# Design review of a minibinder against CcmA

Target, the bacterial cell shape determination protein CcmA: MRSNKQNLSIIDKELKIDGSIESCGKLIIKGEVKGTIDGDVVIIAQDGKVNSNLTKVSSVTIGGSFEGELIASKELILLATGSCEGKVVCQDLIVENGGMLNADISCKTTSKMESGKKEKSFFSKKTGSEQKDEKQIEV

Starting design, a 93-residue minibinder: NNSSPEGAVRINIKGKKGRSLNFVLTNEGEGESEYRFNYYALFFIIEAVEALDKGELTEEVVEELFEKYKKYSDYSLMLRIKKQIIEQVRQNQ

Predicted structure:
């Protein structure tokens, strides 16, 4: 994967897309998109409108409107004119004054967000059993 | 003023059973124009909403969740979040 973000794509104000978009690099949406988006860095401009059953990106900045399901593996940035509604999975949320979010939100736990969780172990432990202390095994 | 940039941050976080917690954050200091919710601040809110959905959100639970996450996030923001959650819990008493 070249990961080089020199590429820029722009969906201009008068364009209306109903379908699927795959993009690498930066994608700026000034027009209207309905459907799915699989991208890297996506910016929905103030006049942009996205109604999406699934948008999967690394980072999204919303200055217009988004409705649907959004997975942003790094961050969601909601600008002063932006609104986002639906379901959101993200790791960081930044909202400017004026931004509006109405969503079921979750974060992915990659592994140990808190290392305090003890492990049970090991494979066979199913258990953990075992070890002892049953009680603490109940979380 | 412009000193009054009109907006407030308005966030409504919904649980799977239809209950929600609402947050309205207004500019309390000069220069502050955005709020950042890192992973731990989001988990504080998410766990509170999950408890709310189960009918298990009390002030004690909010304080336990706050203590769990407070040192991993911007403390001032975490206090504002906690205060608003507690106000909503009290309104349902």
């Amino acid at each position: 994967m070249r990961s080089n973000k020199q590429n820029l794509s722009i969906i201009d104000k008068e364009l209306k897309i109903d379908g699927s978009i795959e993009s690498c690099g930066k994608l700026i949406i000034k027009g209207e998109v309905k459907g799915t988006i699989d991208g890297d860095v996506v910016i929905i401009a103030q006049d942009g409108k996205v109604n999406s059953n699934l948008t999967k990106v690394s980072s999204v900045t919303i200055g217009g409107s988004f409705e649907g399901e959004l997975i942003a593996s790094k961050e969601l940035i909601l600008l002063a004119t932006g609104s986002c509604e639906g379901k959101v999975v993200c790791q960081d949320l930044i909202v400017e004054n004026g931004g509006m979010l109405n969503a079921d939100i979750s974060c992915k736990t990659t592994s140990k967000m808190e290392s305090g969780k003890k492990e049970k172990s090991f494979f066979s432990k199913k258990t953990g059993s075992e070890q002892k202390d049953e009680k603490q095994i109940e979380v | 003023n412009n000193s009054s940039p009109e907006g407030a941050v308005r966030i409504n976080i919904k649980g799977k059973k239809g209950r929600s917690l609402n947050f309205v954050l207004t500019n309390e200091g000069e220069g502050e124009s955005e709020y950042r919710f890192n992973y731990y601040a989001l988990f504080f809110i998410i766990e509170a909403v999950e408890a709310l959905d189960k009918g298990e959100l009390t002030e004690e639970v909010v304080e336990e969740l706050f203590e769990k996450y407070k040192k991993y996030s911007d403390y001032s923001l975490m206090l504002r979040i906690k205060k608003q959650i507690i106000e909503q819990v009290r309104q349902n008493q």

The site centred on two CcmA strands and the turn between them. Binder strand 1 paired through backbone hydrogen bonds with target Gly99, Leu101 and Ala103, while binder strand 3 paired with target Leu93 and Val95. Binder loops met the turn at target Asn97 and Gly98, and binder helix 1 lay across target Gln91, Leu93, Ile105 and Cys107.

All structures and binding effects here were model predictions, and experiments might show something different. Each trial was made from, and compared with, the best design up to that point, called the reference.

## The paired strands

In trial 1, our model estimated that Arg10Leu/Ile13Val/Tyr40Val greatly boosted binding. Binder Leu10 kept the arginine's backbone bonds to target Gly99 and Leu101 and added contact with target Met100, a suitable nonpolar partner. Binder Val13 still met target Ile105, while position 40 lost its hydrogen bond to the backbone of target Met113. The methionine contact was a plausible source of the gain, but the pose shifted and no replacement was tested alone. All three entered the reference.

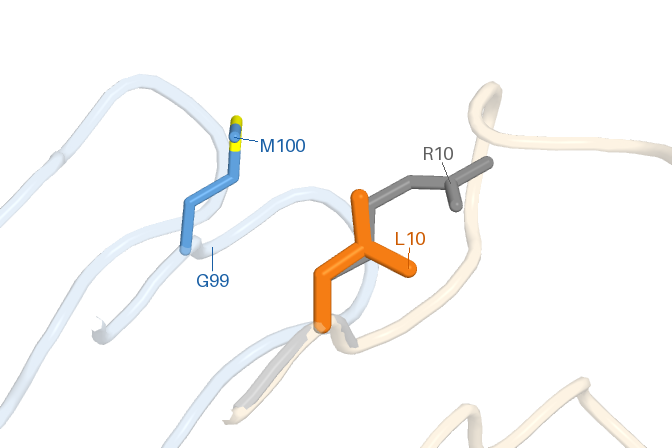
Arg10Leu beside target Gly99 and Met100, with the old binder laid onto the new pose, the old side chain gray, the new one orange and target residues blue. Here and below, any dashes link polar atoms that lie close in one sampled model; the text counts only contacts that most of the models share.

After Phe37Leu in trial 2, the binder likely bound far more loosely. Binder Phe37, on strand 3, had both bonded to the backbone of target Leu93 and rested against that residue. The variant could not be placed reliably on CcmA and was dropped. Leucine is also hydrophobic, so the ring's size or flat shape probably mattered.

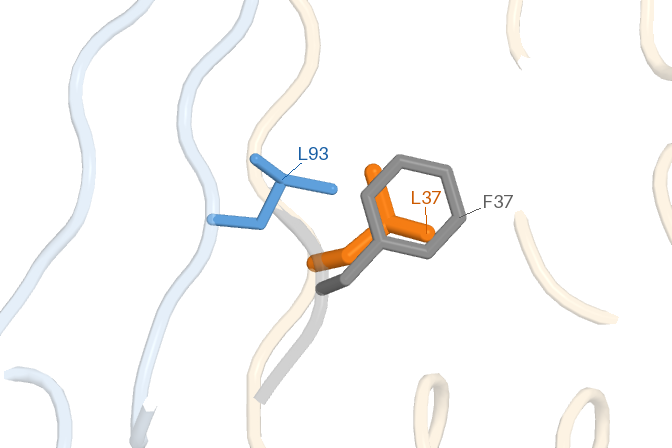
Phe37Leu beside target Leu93.

Against the reference, Glu34Ser in trial 3 was predicted to give a better binder. Binder Glu34 had touched target Ile94 and Glu96, bringing two negative charges close together. Serine kept the Glu96 contact without the charge, which probably relieved repulsion. The pose shifted, and binder Arg36 recovered a salt bridge to target Asp92 that the starting design had made. Ser34 was carried forward.

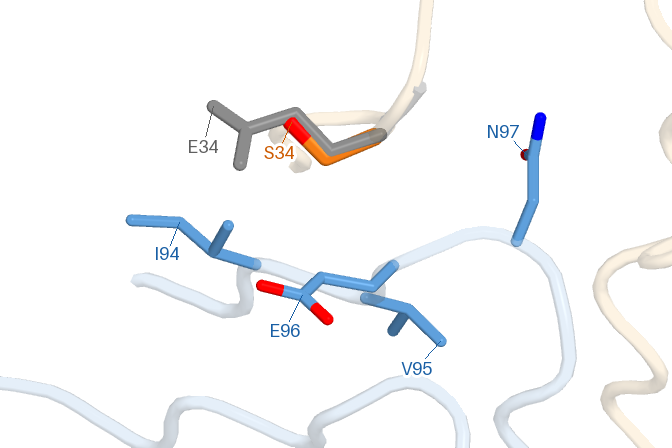
Glu34Ser with target Ile94, Val95, Glu96 and Asn97.

In trial 4, the model estimated that Asn12Leu sharply diminished binding. Besides its backbone bonds to target Leu101 and Ala103, binder Asn12 had made a hydrogen bond to target Asn102. Leucine is similar in size but has no side-chain amide for that bond, which may explain why no credible complex emerged. Asn12 stayed.

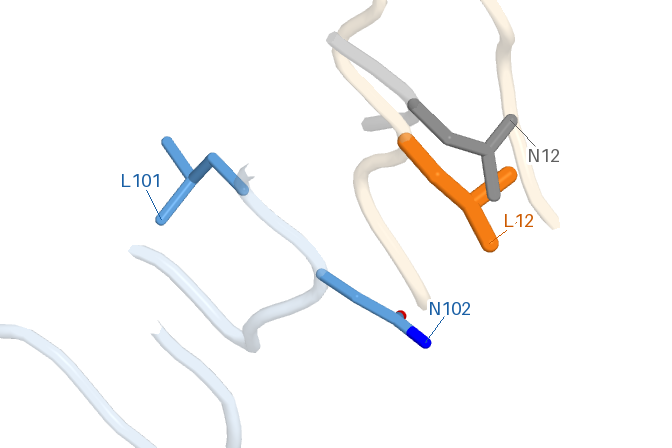
Asn12Leu beside target Leu101 and Asn102.

After Ile11Val/Lys14Arg/Ile46Val in trial 5, predicted binding was much looser, and the reference stood. Binder Arg14 added hydrogen bonds to target Gly86 and Asn102, and binder Val11 still touched target Leu101. However, binder Val46 kept only target Ile105, losing Ser106, and binder Lys16 lost a salt bridge to target Asp104. Thinner packing from two shortened side chains, or the missing charge pair, may have outweighed the new bonds.

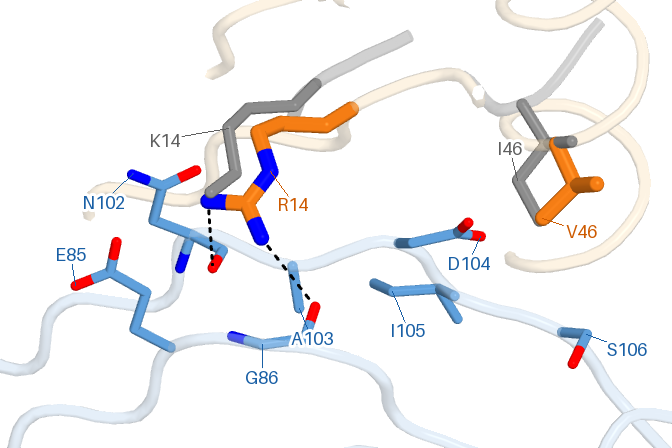
Lys14Arg and Ile46Val with target Gly86, Asn102, Asp104, Ile105 and Ser106.

Compared with the reference, Val9Ala in trial 6 was predicted to improve the binder, and it was kept. Alanine still reached target Val95 from strand 1. Binder Ile11 now met that valine too, and binder Tyr35 gained contact and a hydrogen bond with target Asn97. Removing a branched side chain apparently let nearby residues settle closer to the target.

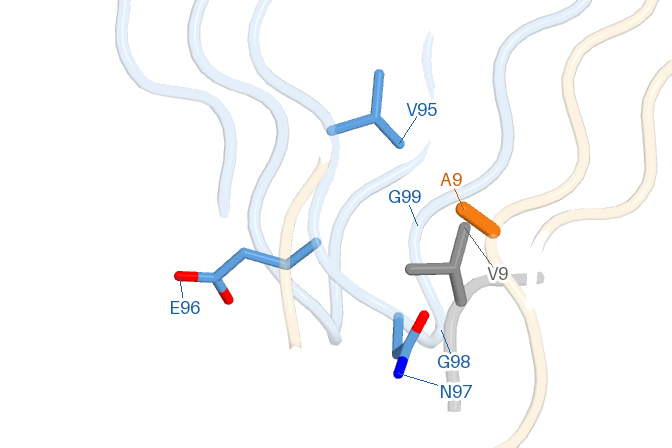
Val9Ala beside the target segment from Val95 to Gly99.

## Helix 1 and the strands around the turn

In trial 7, our model estimated that Tyr39Ser left binding about the same. Serine preserved the backbone hydrogen bond to target Gln91 but gave up the tyrosine's packing against it, suggesting that the ring added little at this point on helix 1. The reference kept Tyr39.

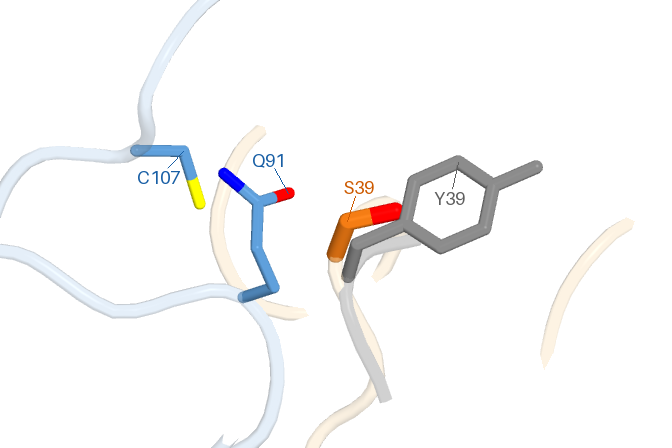
Tyr39Ser with target Gln91 and Cys107.

After Ala8Ser/Arg36Trp/Lys68His in trial 8, the binder was expected to hold far more weakly. Binder Ala8 had made a backbone bond to target Gly98, binder Arg36 had paired with target Asp92 while lying against Ile94, and binder Lys68 had no lasting target contact. Exchanging the charged arginine for a bulky ring was a likely cause, but the variant had no dependable pose and the replacements were not separated. None was kept.

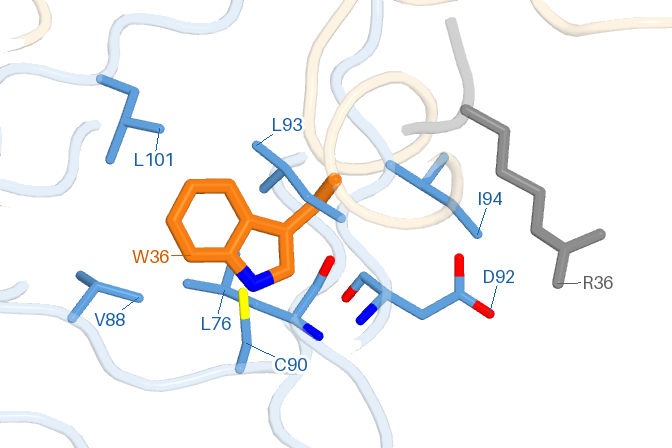
Arg36Trp laid onto the earlier pose, near target Asp92, Leu93 and Ile94.

Against the reference, Gly7Ser/Ala9Val/Asn12Arg in trial 9 was predicted to make a much poorer binder, and it was set aside. Its position on CcmA was uncertain. Binder Gly7 had only grazed target Asn97 and Gly98. The other replacements reversed trial 6 and removed the asparagine that bonded to target Asn102, so either could have contributed.

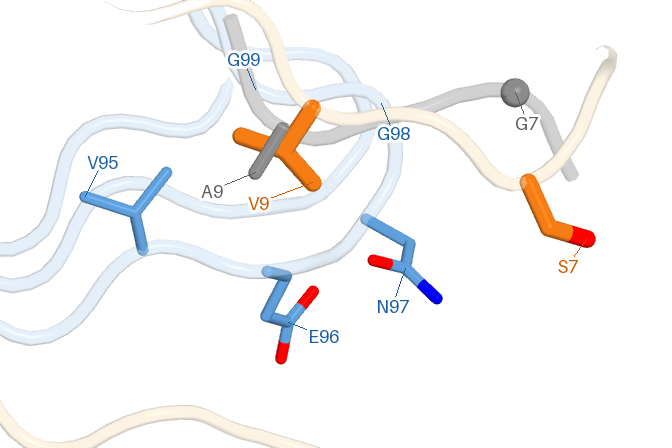
Ala9Val and Gly7Ser laid onto the earlier pose, beside target Val95 through Gly99.

In trial 10, the model estimated that Asn27Pro/Tyr39Ser/Val40Tyr boosted binding. Binder Pro27 rested on target Asn97, which the asparagine had hardly reached. Binder Ser39 traded ring packing for another hydrogen bond to the backbone of target Gln91. The restored binder Tyr40 reached target Ser111 and Lys112, whereas valine had made no stable contact. The pose also moved, and binder Gly7 gained a backbone bond to target Gly98. Because Tyr39Ser alone had been neutral, the gain probably required at least one of its companions. All three passed into the reference.

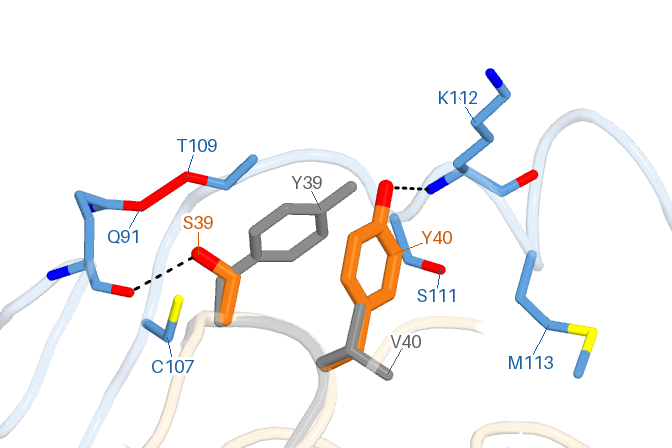
Tyr39Ser and Val40Tyr near target Gln91, Ser111 and Lys112, with the old binder laid onto the new pose.

After Leu10Pro/Ser33Leu/Tyr35Ala in trial 11, modelled binding was far looser, with no well-defined complex. Proline lacks a backbone amide hydrogen, so it probably disrupted the pairing of binder position 10 with target Gly99 and Leu101. Alanine removed the binder Tyr35 ring that had met target Asn97, also the backbone partner of binder Ser33. The loss could not be assigned to one replacement, and all were discarded.

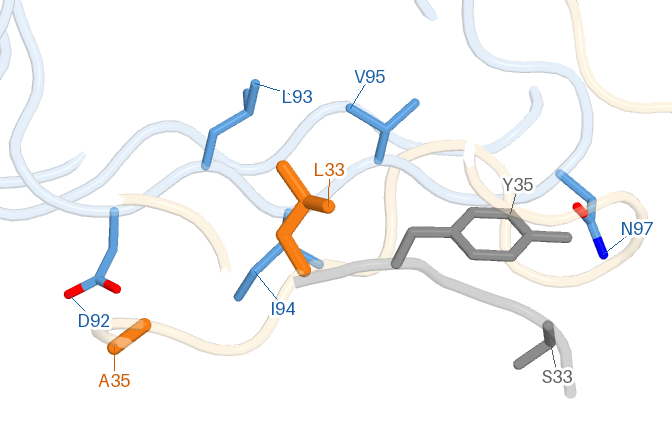
Tyr35Ala and Ser33Leu laid onto the earlier pose, near target Ile94, Val95 and Asn97.

Relative to the reference, Ala9Leu/Lys14Arg/Leu42Ala in trial 12 was predicted to leave a far poorer binder, which could not be positioned reliably and was not kept. Binder Leu9 may have crowded target Val95, while binder Ala42 was probably too short to cover target Leu93 as leucine had. Lys14Arg, beside target Asn102 and Ala103, again belonged to an unfavorable set, but its own effect remained unknown.

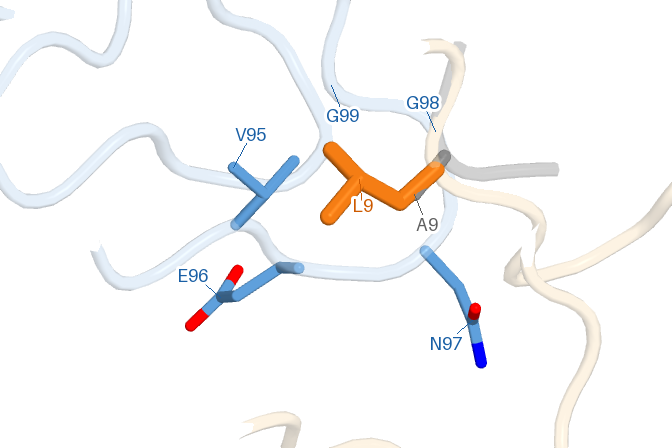
Ala9Leu laid onto the earlier pose, beside target Val95 through Gly99.

In trial 13, our model estimated that Phe43Lys made no real difference to binding. Lysine touched target Cys107 and Thr109 as the ring had, perhaps through its long aliphatic stem, although binder Ser39 lost its extra bond to target Gln91. The reference retained Phe43.

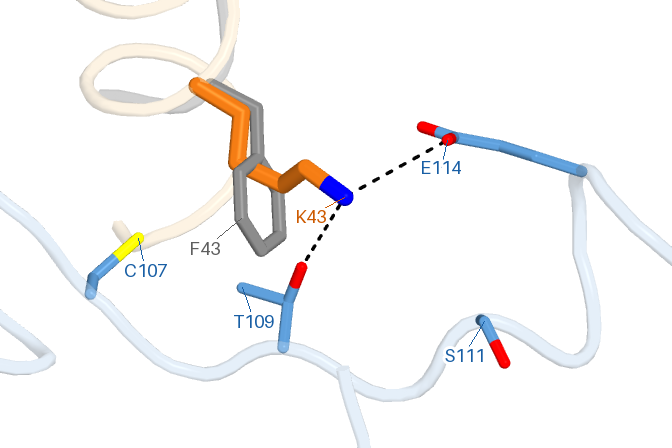
Phe43Lys with target Cys107, Thr109, Ser111 and Glu114.

## Strand 3, the loops and helix 2

After Ser33Glu in trial 14, the binder likely bound as before. Glutamate kept the backbone pairing with target Asn97 and added another backbone-mediated bond to it. Such contacts ask little of the side chain, which may explain the tolerance. The replacement was not adopted.

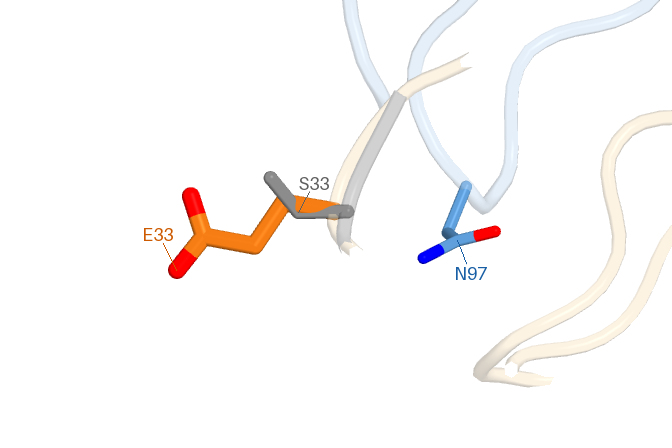
Ser33Glu beside target Asn97.

Against the reference, Phe37Asn in trial 15 was predicted to yield a much weaker binder. No convincing pose remained once a small polar amide replaced the ring against target Leu93. Together with trial 2, this suggested a need for a large, perhaps specifically aromatic, surface. Binder Phe37 stayed.

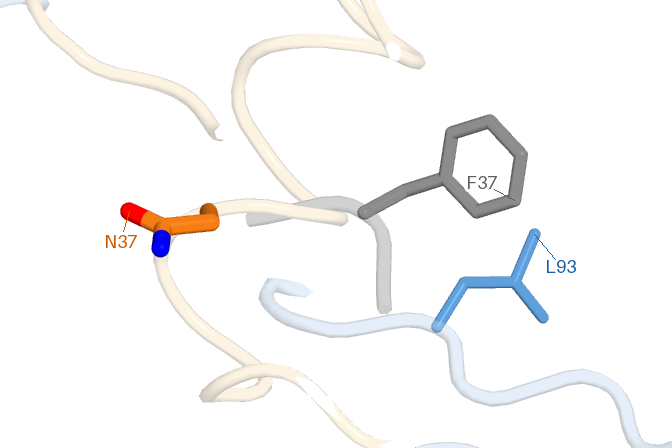
Phe37Asn laid onto the earlier pose, beside target Leu93.

In trial 16, the model estimated that Pro27Ser/Tyr69Thr/Lys70Arg left binding essentially unchanged, and the reference stood. Binder positions 69 and 70 had no persistent target contact before or after, and binder Ser27 only brushed target Asn97. In the shifted pose, binder Ser39 lost its extra bond to target Gln91 and binder Phe43 left target Cys107. The contacts did not explain why these losses cost so little.

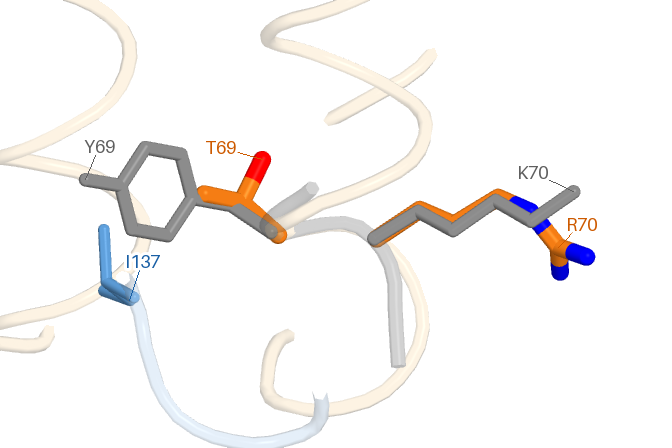
Tyr69Thr and Lys70Arg with target Ile137, the old binder laid onto the new pose.

## The whole interface

The best design came from trial 10 and was predicted to bind far better than the start, from which it differed by Val9Ala/Arg10Leu/Ile13Val/Asn27Pro/Glu34Ser/Tyr39Ser.

Its sequence: NNSSPEGAALINVKGKKGRSLNFVLTPEGEGESSYRFNSYALFFIIEAVEALDKGELTEEVVEELFEKYKKYSDYSLMLRIKKQIIEQVRQNQ

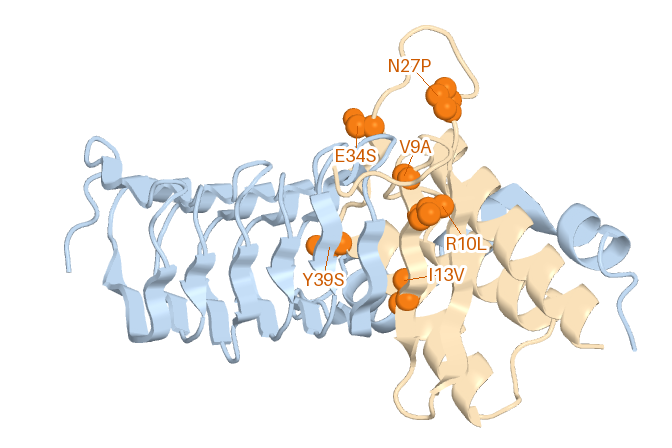
The whole final complex, with CcmA pale blue, the binder pale orange and side chains that differ from the start as orange spheres.

The predictions favored a binder that paired its backbone with both target strands, from Leu93 to Ala103. Single replacements gave the firmest preferences: phenylalanine at binder position 37 against target Leu93, asparagine at 12 facing target Asn102, a small residue at 9 beside target Val95, and uncharged serine at 34 next to target Glu96.

Grouped replacements gave weaker support for leucine at binder position 10 on target Met100, arginine at 36, tyrosines at 35 and 40, and full-sized aliphatic side chains at 11, 42 and 46. Binder positions 27, 33, 39 and 43 tolerated some change. The predictions argued against shrinking binder Phe37, replacing Asn12, or putting bulk at 9, a negative charge at 34 or, less certainly, proline within a paired strand.